Side-chain swaps in a nanobody against a Thalassolituus thioesterase-like protein

The target was the fluoroacetyl-CoA-specific thioesterase-like domain-containing protein of Thalassolituus, possibly a single domain of it.

Target sequence: MHIGQSYVFNYRVTESDTCALTATDQVKVLSTPQIVALMEHSARELLQPALVDGEALIVQTSILSVISPVSLGAELIIEASFQGVLHGLYETDISISDLAGVVARAQLVLSPGNTKDYYQAALKRQRGISAV

Starting nanobody, numbered sequentially along the chain: QVQLVETGGGSVQAGDSLTLSCAASERVFGKAPSGWYRQVPGKEREPVAALGFSGSAKNYADSVEGRFTISRDNAKNTMYLRMSSLKPEDTAVYYCAALGSRKSSGYRDYWGQGTQVTVSS

Co-folded model of the target and the binder:
């Protein structure tokens, strides 16, 4: 992969992407969890060609800035850019924009790893806690 | 410091075409979302077209969709707005921008100084 290589997609905000700002559900905006999900999806798609079979990417660091609220039906551009490898970790910059400008941005740092090993590490941790 | 300079504005007749150029003093359009905006005196600046930093994803205001095309040439550090089927309502000062470019001290927005487009009926 080369620095500046990118993955991009258009996305229309649907009702399932939103959360109510009030108890009445009268105002719905794109939720922060869904912003993160869209960003992680873009980073995983960007980096997929760099992975070997059985590898997946684990997000180690996420630095998120939510800049503007986004309403139901907004048309978004979501883009991830490869920024290099540092100490075996993949660095990416991610931007979400609409027609008016940037609405969210993040840095994601991802660790490649074997999915089975990662799951086994979680199970080992849980067994250790239960044994005490 | 990034500088953006618009060129290609002028006076044309309704139905004519015009292409605006936005030259950047350094590489910015591949690093930040960018776009074209316009302002009529006494009104708020409004977005016209947006271009993702990858160069392939685009959005347009409803009033210009199908008539305007945003593009860029990375080798020239230049972004374009091709305007066809121009209407008197398209008369405005047009600005280019690169929004949210990452620098060592955070994110920065860069704006051009504007170019006038005047469309006569």
């Amino acid at each position: 992969m080369h620095i500046g290589q990118s993955y991009v997609f258009n996305y229309r905000v649907t009702e399932s992407d939103t959360c109510a700002l009030t108890a009445t559900d009268q105002v719905k905006v794109l939720s922060t969890p869904q912003i993160v999900a869209l960003m992680e999806h873009s980073a995983r798609e960007l980096l997929q060609p760099a992975l070997v079979d059985g590898e997946a990417l684990i997000v180690q660091t996420s630095i998120l800035s939510v800049i503007s609220p986004v309403s139901l039906g907004a048309e978004l551009i979501i883009e991830a850019s490869f920024q290099g490898v540092l100490h075996g970790l993949y660095e990416t910059d991610i931007s979400i924009s609409d027609l008016a400008g940037v609405v969210a941005r993040a840095q994601l740092v991802l660790s490649p790893g074997n999915t089975k090993d990662y799951y086994q590490a979680a199970l080992k941790r849980q067994r250790g806690i239960s044994a005490v | 410091q990034v500088q953006l300079v618009e060129t290609g504005g002028g006076s044309v007749q309704a139905g004519d075409s015009l292409t605006l150029s936005c030259a950047a003093s350094e590489r910015v359009f591949g690093k930040a979302p960018s776009g074209w905006y316009r302002q009529v005196p006494g009104k708020e600046r409004e977005p016209v077209a947006a271009l993702g930093f990858s160069g392939s994803a685009k959005n347009y205001a409803d009033s210009v969709e199908g008539r305007f095309t945003i593009s860029r040439d990375n080798a020239k550090n230049t972004m374009y707005l091709r305007m066809s089927s121009l209407k008197p309502e398209d008369t405005a000062v047009y600005y280019c921008a690169a929004l949210g470019s990452r620098k060592s001290s955070g994110y920065r927005d860069y704006w051009g100084q504007g170019t006038q487009v005047t469309v006569s009926s």

All structures and binding outcomes here come from computed predictions, and none was measured.

1. The first mutant carried F53->N in CDR2, where the phenylalanine lay against target E79 and S81 and hydrogen-bonded to E79 through its backbone. The swap was predicted to be very harmful. No reliable bound arrangement emerged, perhaps because the starting design depended on packing that a small polar amide could not supply.

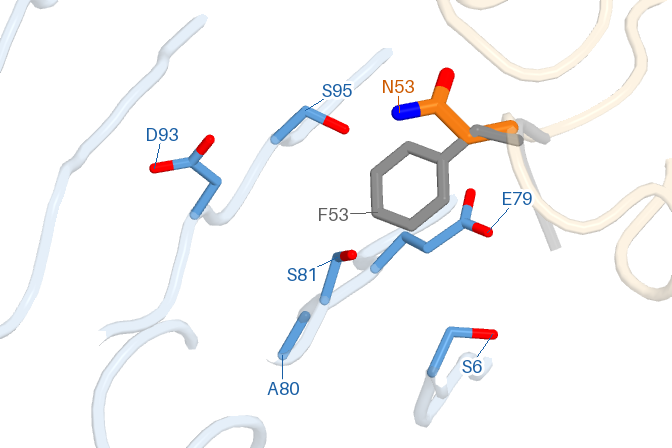
F53->N near target E79, A80 and S81, with the old side chain gray, the new one orange and target residues blue. The close-ups each come from a single predicted structure, whose polar contacts are dashed; a bond that most other predictions lack is treated as absent in the text.

2. S104->P changed a CDR3 serine that had no lasting contact with the target. It was predicted to be harmless. Proline made no contact either, and the loop apparently tolerated its stiffer backbone.

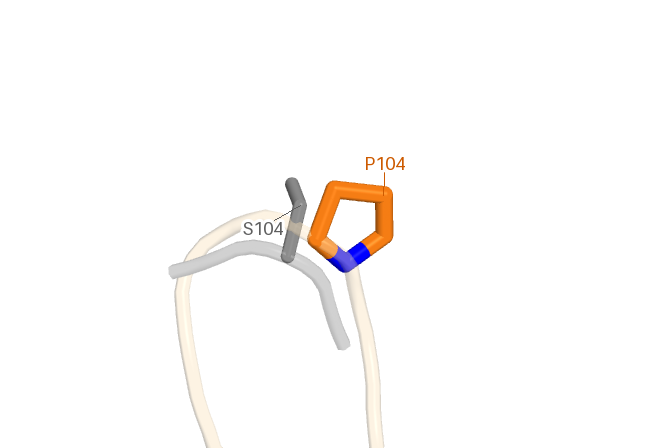
S104->P, with no target residue near enough to draw.

3. A57->Q lengthened a CDR2 side chain that rested on target I77. The modelled interface deteriorated sharply, and the nanobody could not be placed with confidence. Alanine's methyl group probably suited a close, nonpolar fit that left little room for glutamine.

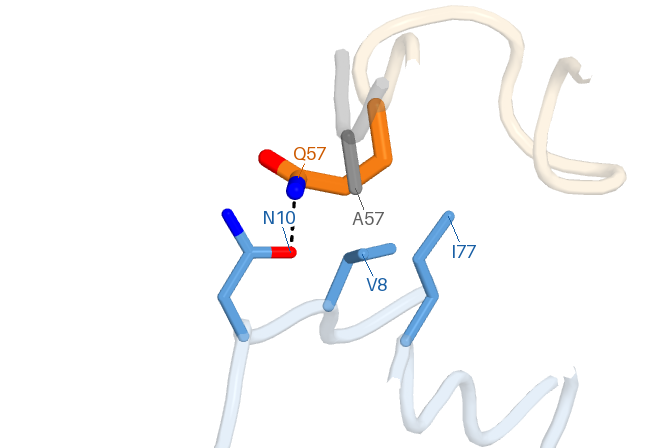
A57->Q beside target V8, N10 and I77.

4. G52->I added a branched side chain where a CDR2 glycine only grazed target I77 and E79. The prediction was of severe harm, with no dependable binding position. Isoleucine may have crowded the target's strand or strained a backbone shape easily adopted by glycine.

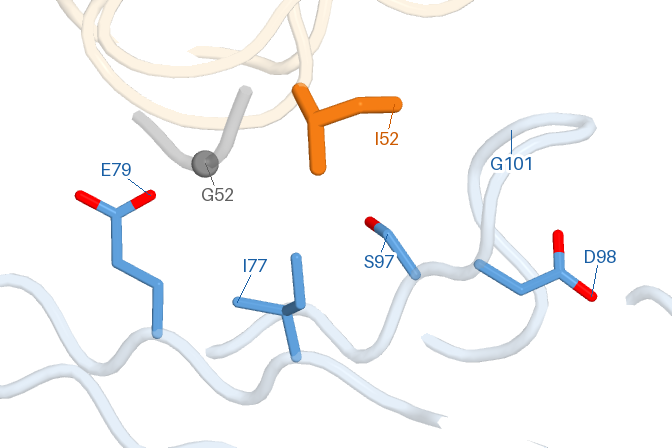
G52->I near target I77, E79 and S97.

5. This mutant combined G100->A and R102->H in CDR3. The glycine brushed target R105, while the arginine formed a salt bridge with target D93 and lay against Q107. Together the swaps were predicted to be harmless. Neither new residue kept a steady contact, suggesting that the salt bridge was dispensable, as exposed ion pairs often are. The starting design remained the current lead.

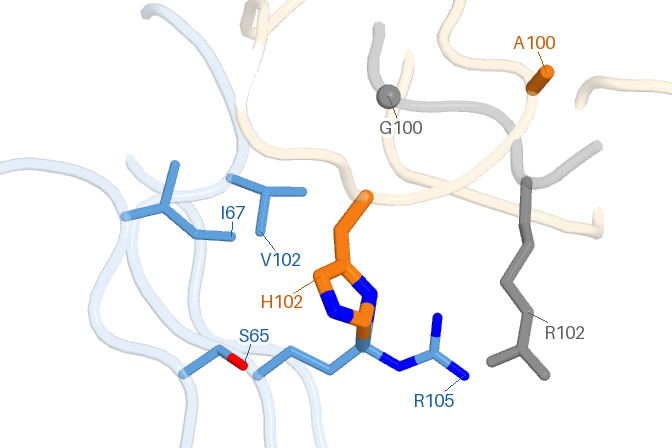
R102->H and G100->A near target I67, V102 and R105, with the old binder laid onto the new pose.

6. A57->Y put an aromatic ring in place of the methyl group touching target I77. The modelled interface deteriorated greatly, leaving no credible docked structure. Since glutamine had fared similarly, size was the likeliest problem.

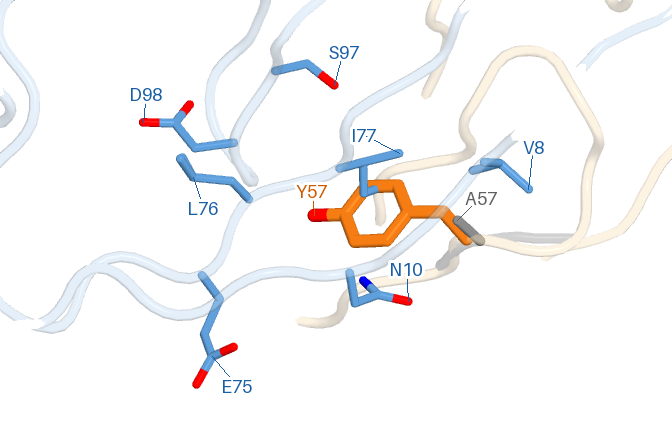
A57->Y, laid onto the earlier design's pose, near target N10, E75 and I77.

7. R108->F replaced a CDR3 arginine that made no consistent contact with the target. The modelled interface improved, and this mutant became the current lead. Phenylalanine had no steady contact here either, so the contacts did not explain the gain.

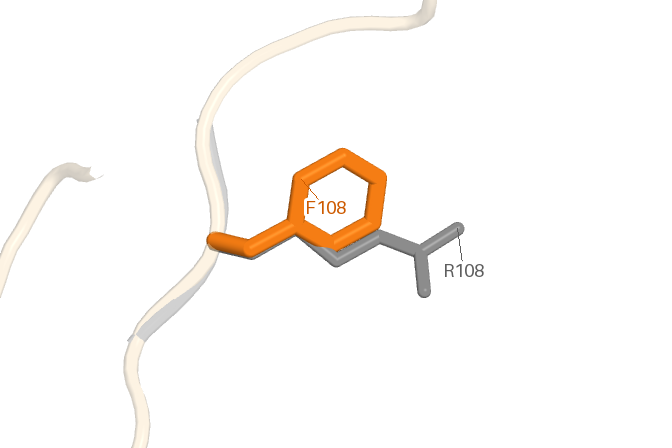
R108->F, with no target residue within drawing range.

8. F53->R exchanged the ring that now lay over target E79, A80, S81 and S95 for a flexible, charged chain. This was predicted to be strongly harmful, and no trustworthy complex was obtained. Although arginine could in principle pair with E79, the design at this stage apparently still relied on the ring's packing.

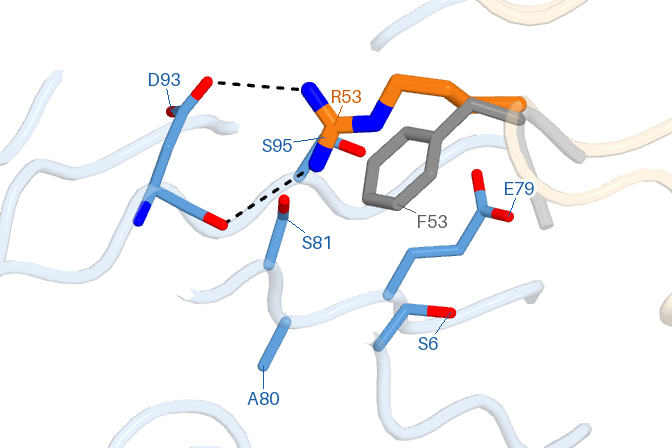
F53->R near target E79, S81, D93 and S95.

9. Y107->V shortened a CDR3 residue that leaned on target R105. The modelled interface deteriorated. Valine made no stable contact, and binder R102 lost its salt bridge to target D93, while binder P47 and S54 slipped off target A100 and V8. Binder K58 gained a backbone hydrogen bond to target N10, and binder N59 met target E75 and L99. The harm may have reflected this wider shift more than any single lost contact.

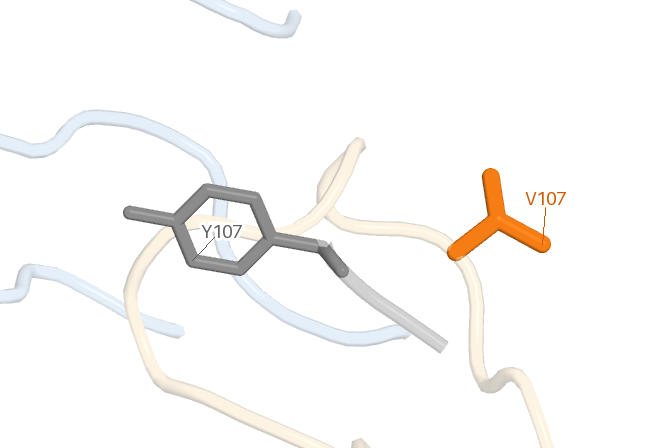
Y107->V, with the old binder laid onto the new pose and no target residue close enough to show.

10. N59->I replaced a CDR2 asparagine that hydrogen-bonded to the backbone of target E75 and touched I77. The swap was predicted to be helpful and joined F108 in the current lead. Isoleucine gave up the hydrogen bond but nestled against target E75, L76, I77, D98 and L99, and covering this partly hydrophobic patch probably repaid the loss. Elsewhere, binder K58 bonded to target N10 through its backbone, binder L99 met target V102, and binder G106 formed a backbone-to-backbone hydrogen bond with V102. Binder P47, S54 and Y107 parted from target A100, V8 and R105, respectively.

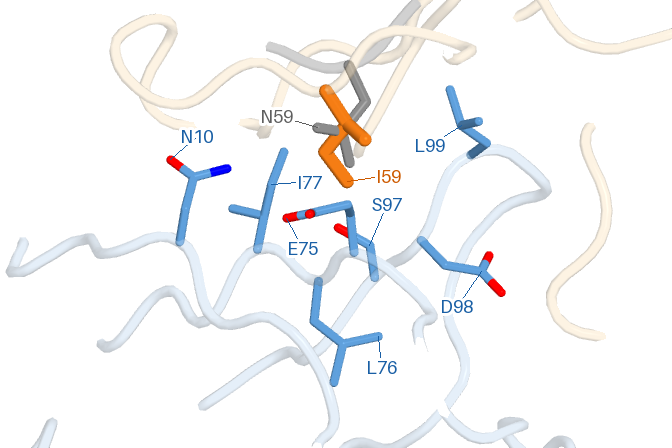
N59->I among target E75, L76, I77, D98 and L99.

11. G52->S and F53->L were made together, at the glycine skimming target I77 and E79 and the ring covering E79, S81 and S95. The pair was predicted to be harmful. Serine settled against I77, while leucine kept the backbone bond to E79 but lost the ring's packing. In CDR3, binder L99 and G106 let go of target V102, and binder Y107 left target A100. A local change in CDR2 seemed to have unsettled the other loop, though neither swap could be blamed alone.

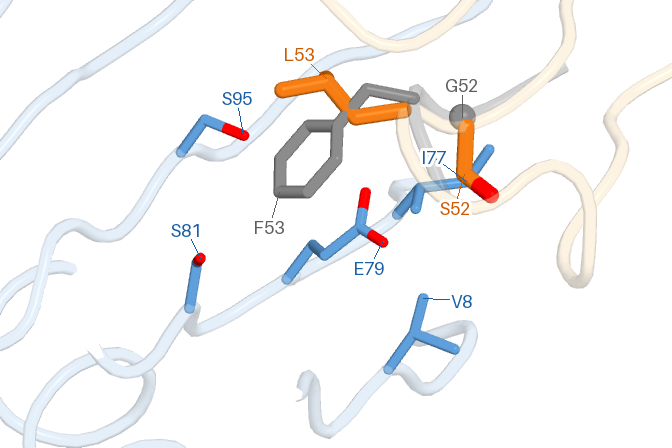
F53->L and G52->S beside target I77, E79, S81 and S95.

12. The next mutant paired P33->L in CDR1 with K103->S in CDR3. The proline sat against target S97 and V102, whereas the lysine had no persistent partner. The modelled interface improved, and both swaps entered the current lead. Leucine lay against target S97 and G101, serine lightly touched target I67 and R105, and binder Y107 lost contact with target A100. Leucine may have fitted the surface better, or removing a positive charge near R105 may have helped, but the two effects were not separated.

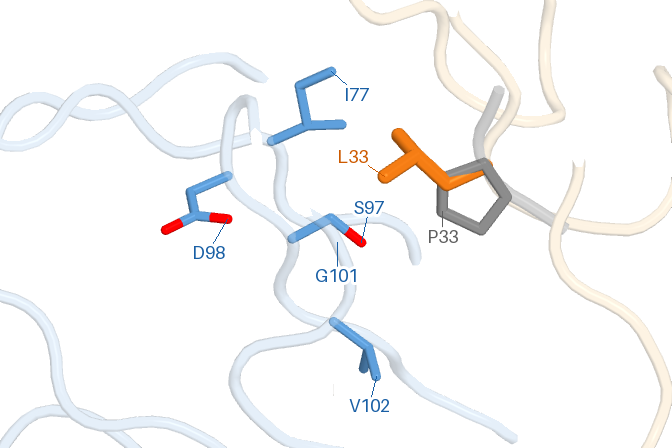
P33->L near target S97, G101 and V102.

13. F53->R was tried on this lead, where the ring touched target E79 and S81. This time the swap was predicted to be harmless, though it brought no gain and was not retained. Arginine kept only the backbone hydrogen bond to E79. The contrast with mutant 8 suggested that the intervening swaps had made the interface less dependent on the ring.

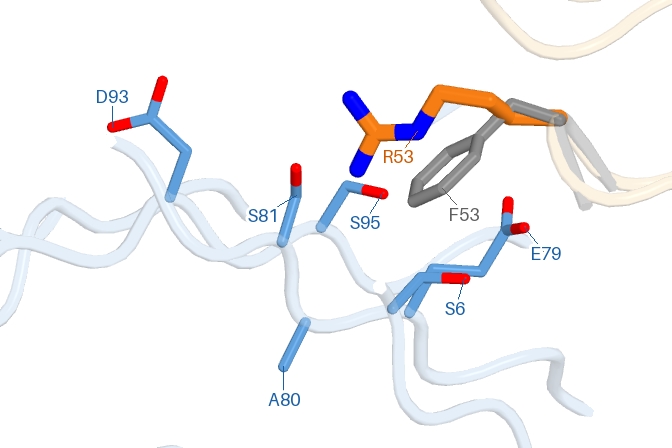
F53->R in the later background, near target E79, S81 and D93.

14. L33->Q put a polar amide where the CDR1 leucine contacted target S97 and G101. The modelled interface deteriorated. Glutamine preserved that packing and added a hydrogen bond to the backbone of target D98, while binder S101 gained a backbone bond to target R105. However, binder G106 lost its bond to target V102, and binder F108 lost a contact it had acquired with target A100. The new polar links probably did not offset the cost of desolvating the amide and displacing CDR3.

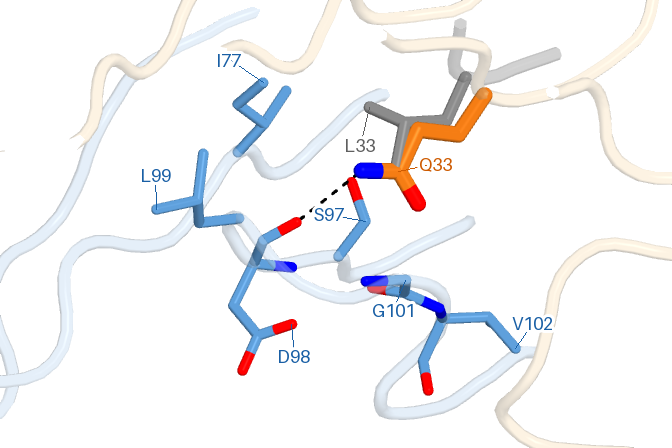
L33->Q near target S97, D98 and G101.

15. S54->R and S103->R replaced a CDR2 serine whose backbone bonded to target E79 and a CDR3 serine just reaching target I67 and R105. The combination was predicted to be very harmful. R54 hydrogen-bonded to target S6 and lay against S6 and V8, and R103 formed a salt bridge with target D93. Yet position 54 lost its bond to E79, and binder F108 came away from target A100. The long side chains may have found new partners at the expense of the existing fit, but their separate contributions were unknown.

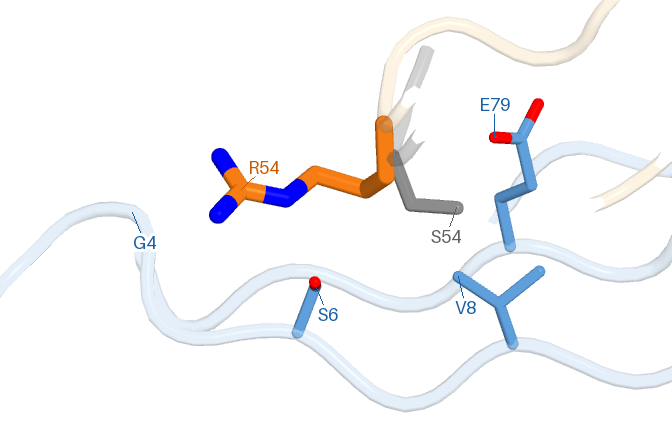
S54->R near target S6, V8 and E79.

The best design was mutant 12, carrying P33->L, N59->I, K103->S and R108->F. Its modelled interface was much improved over the start, although predicted with only moderate confidence.

Final sequence: QVQLVETGGGSVQAGDSLTLSCAASERVFGKALSGWYRQVPGKEREPVAALGFSGSAKIYADSVEGRFTISRDNAKNTMYLRMSSLKPEDTAVYYCAALGSRSSSGYFDYWGQGTQVTVSS

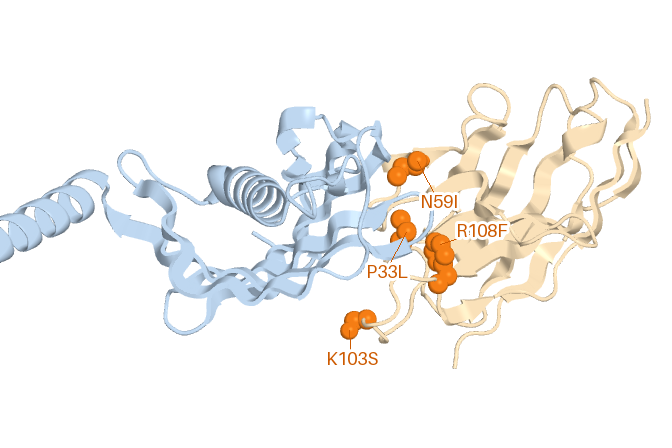
The final complex, with the target pale blue, the binder pale orange and the side chains that differ from the start as orange spheres.

For this target, the predictions favored close, largely nonpolar packing supported by backbone hydrogen bonds. CDR2 carried much of the interface: hydrophobic I59 filled the patch around target L76, I77 and L99, small A57 rested on I77, and the backbones of binder F53 and S54 held target E79, with that of K58 holding N10. Glycine was the safest choice at binder position 52, as was phenylalanine at 53, although the improved design tolerated arginine there.

Around the target's 97–102 segment, the models preferred leucine to glutamine at binder position 33. Framework P47 and A50 covered target L99, and framework Y37 hydrogen-bonded to the backbone of target A100. From CDR3, F108 touched A100, while L99 and the backbone of G106 engaged target V102.

The predictions argued against bulk at binder positions 52 and 57, valine at 107, and paired arginines at 54 and 103. They also gave little reason to pursue a salt bridge with target D93, or extra hydrogen bonds that came at the cost of the existing fit.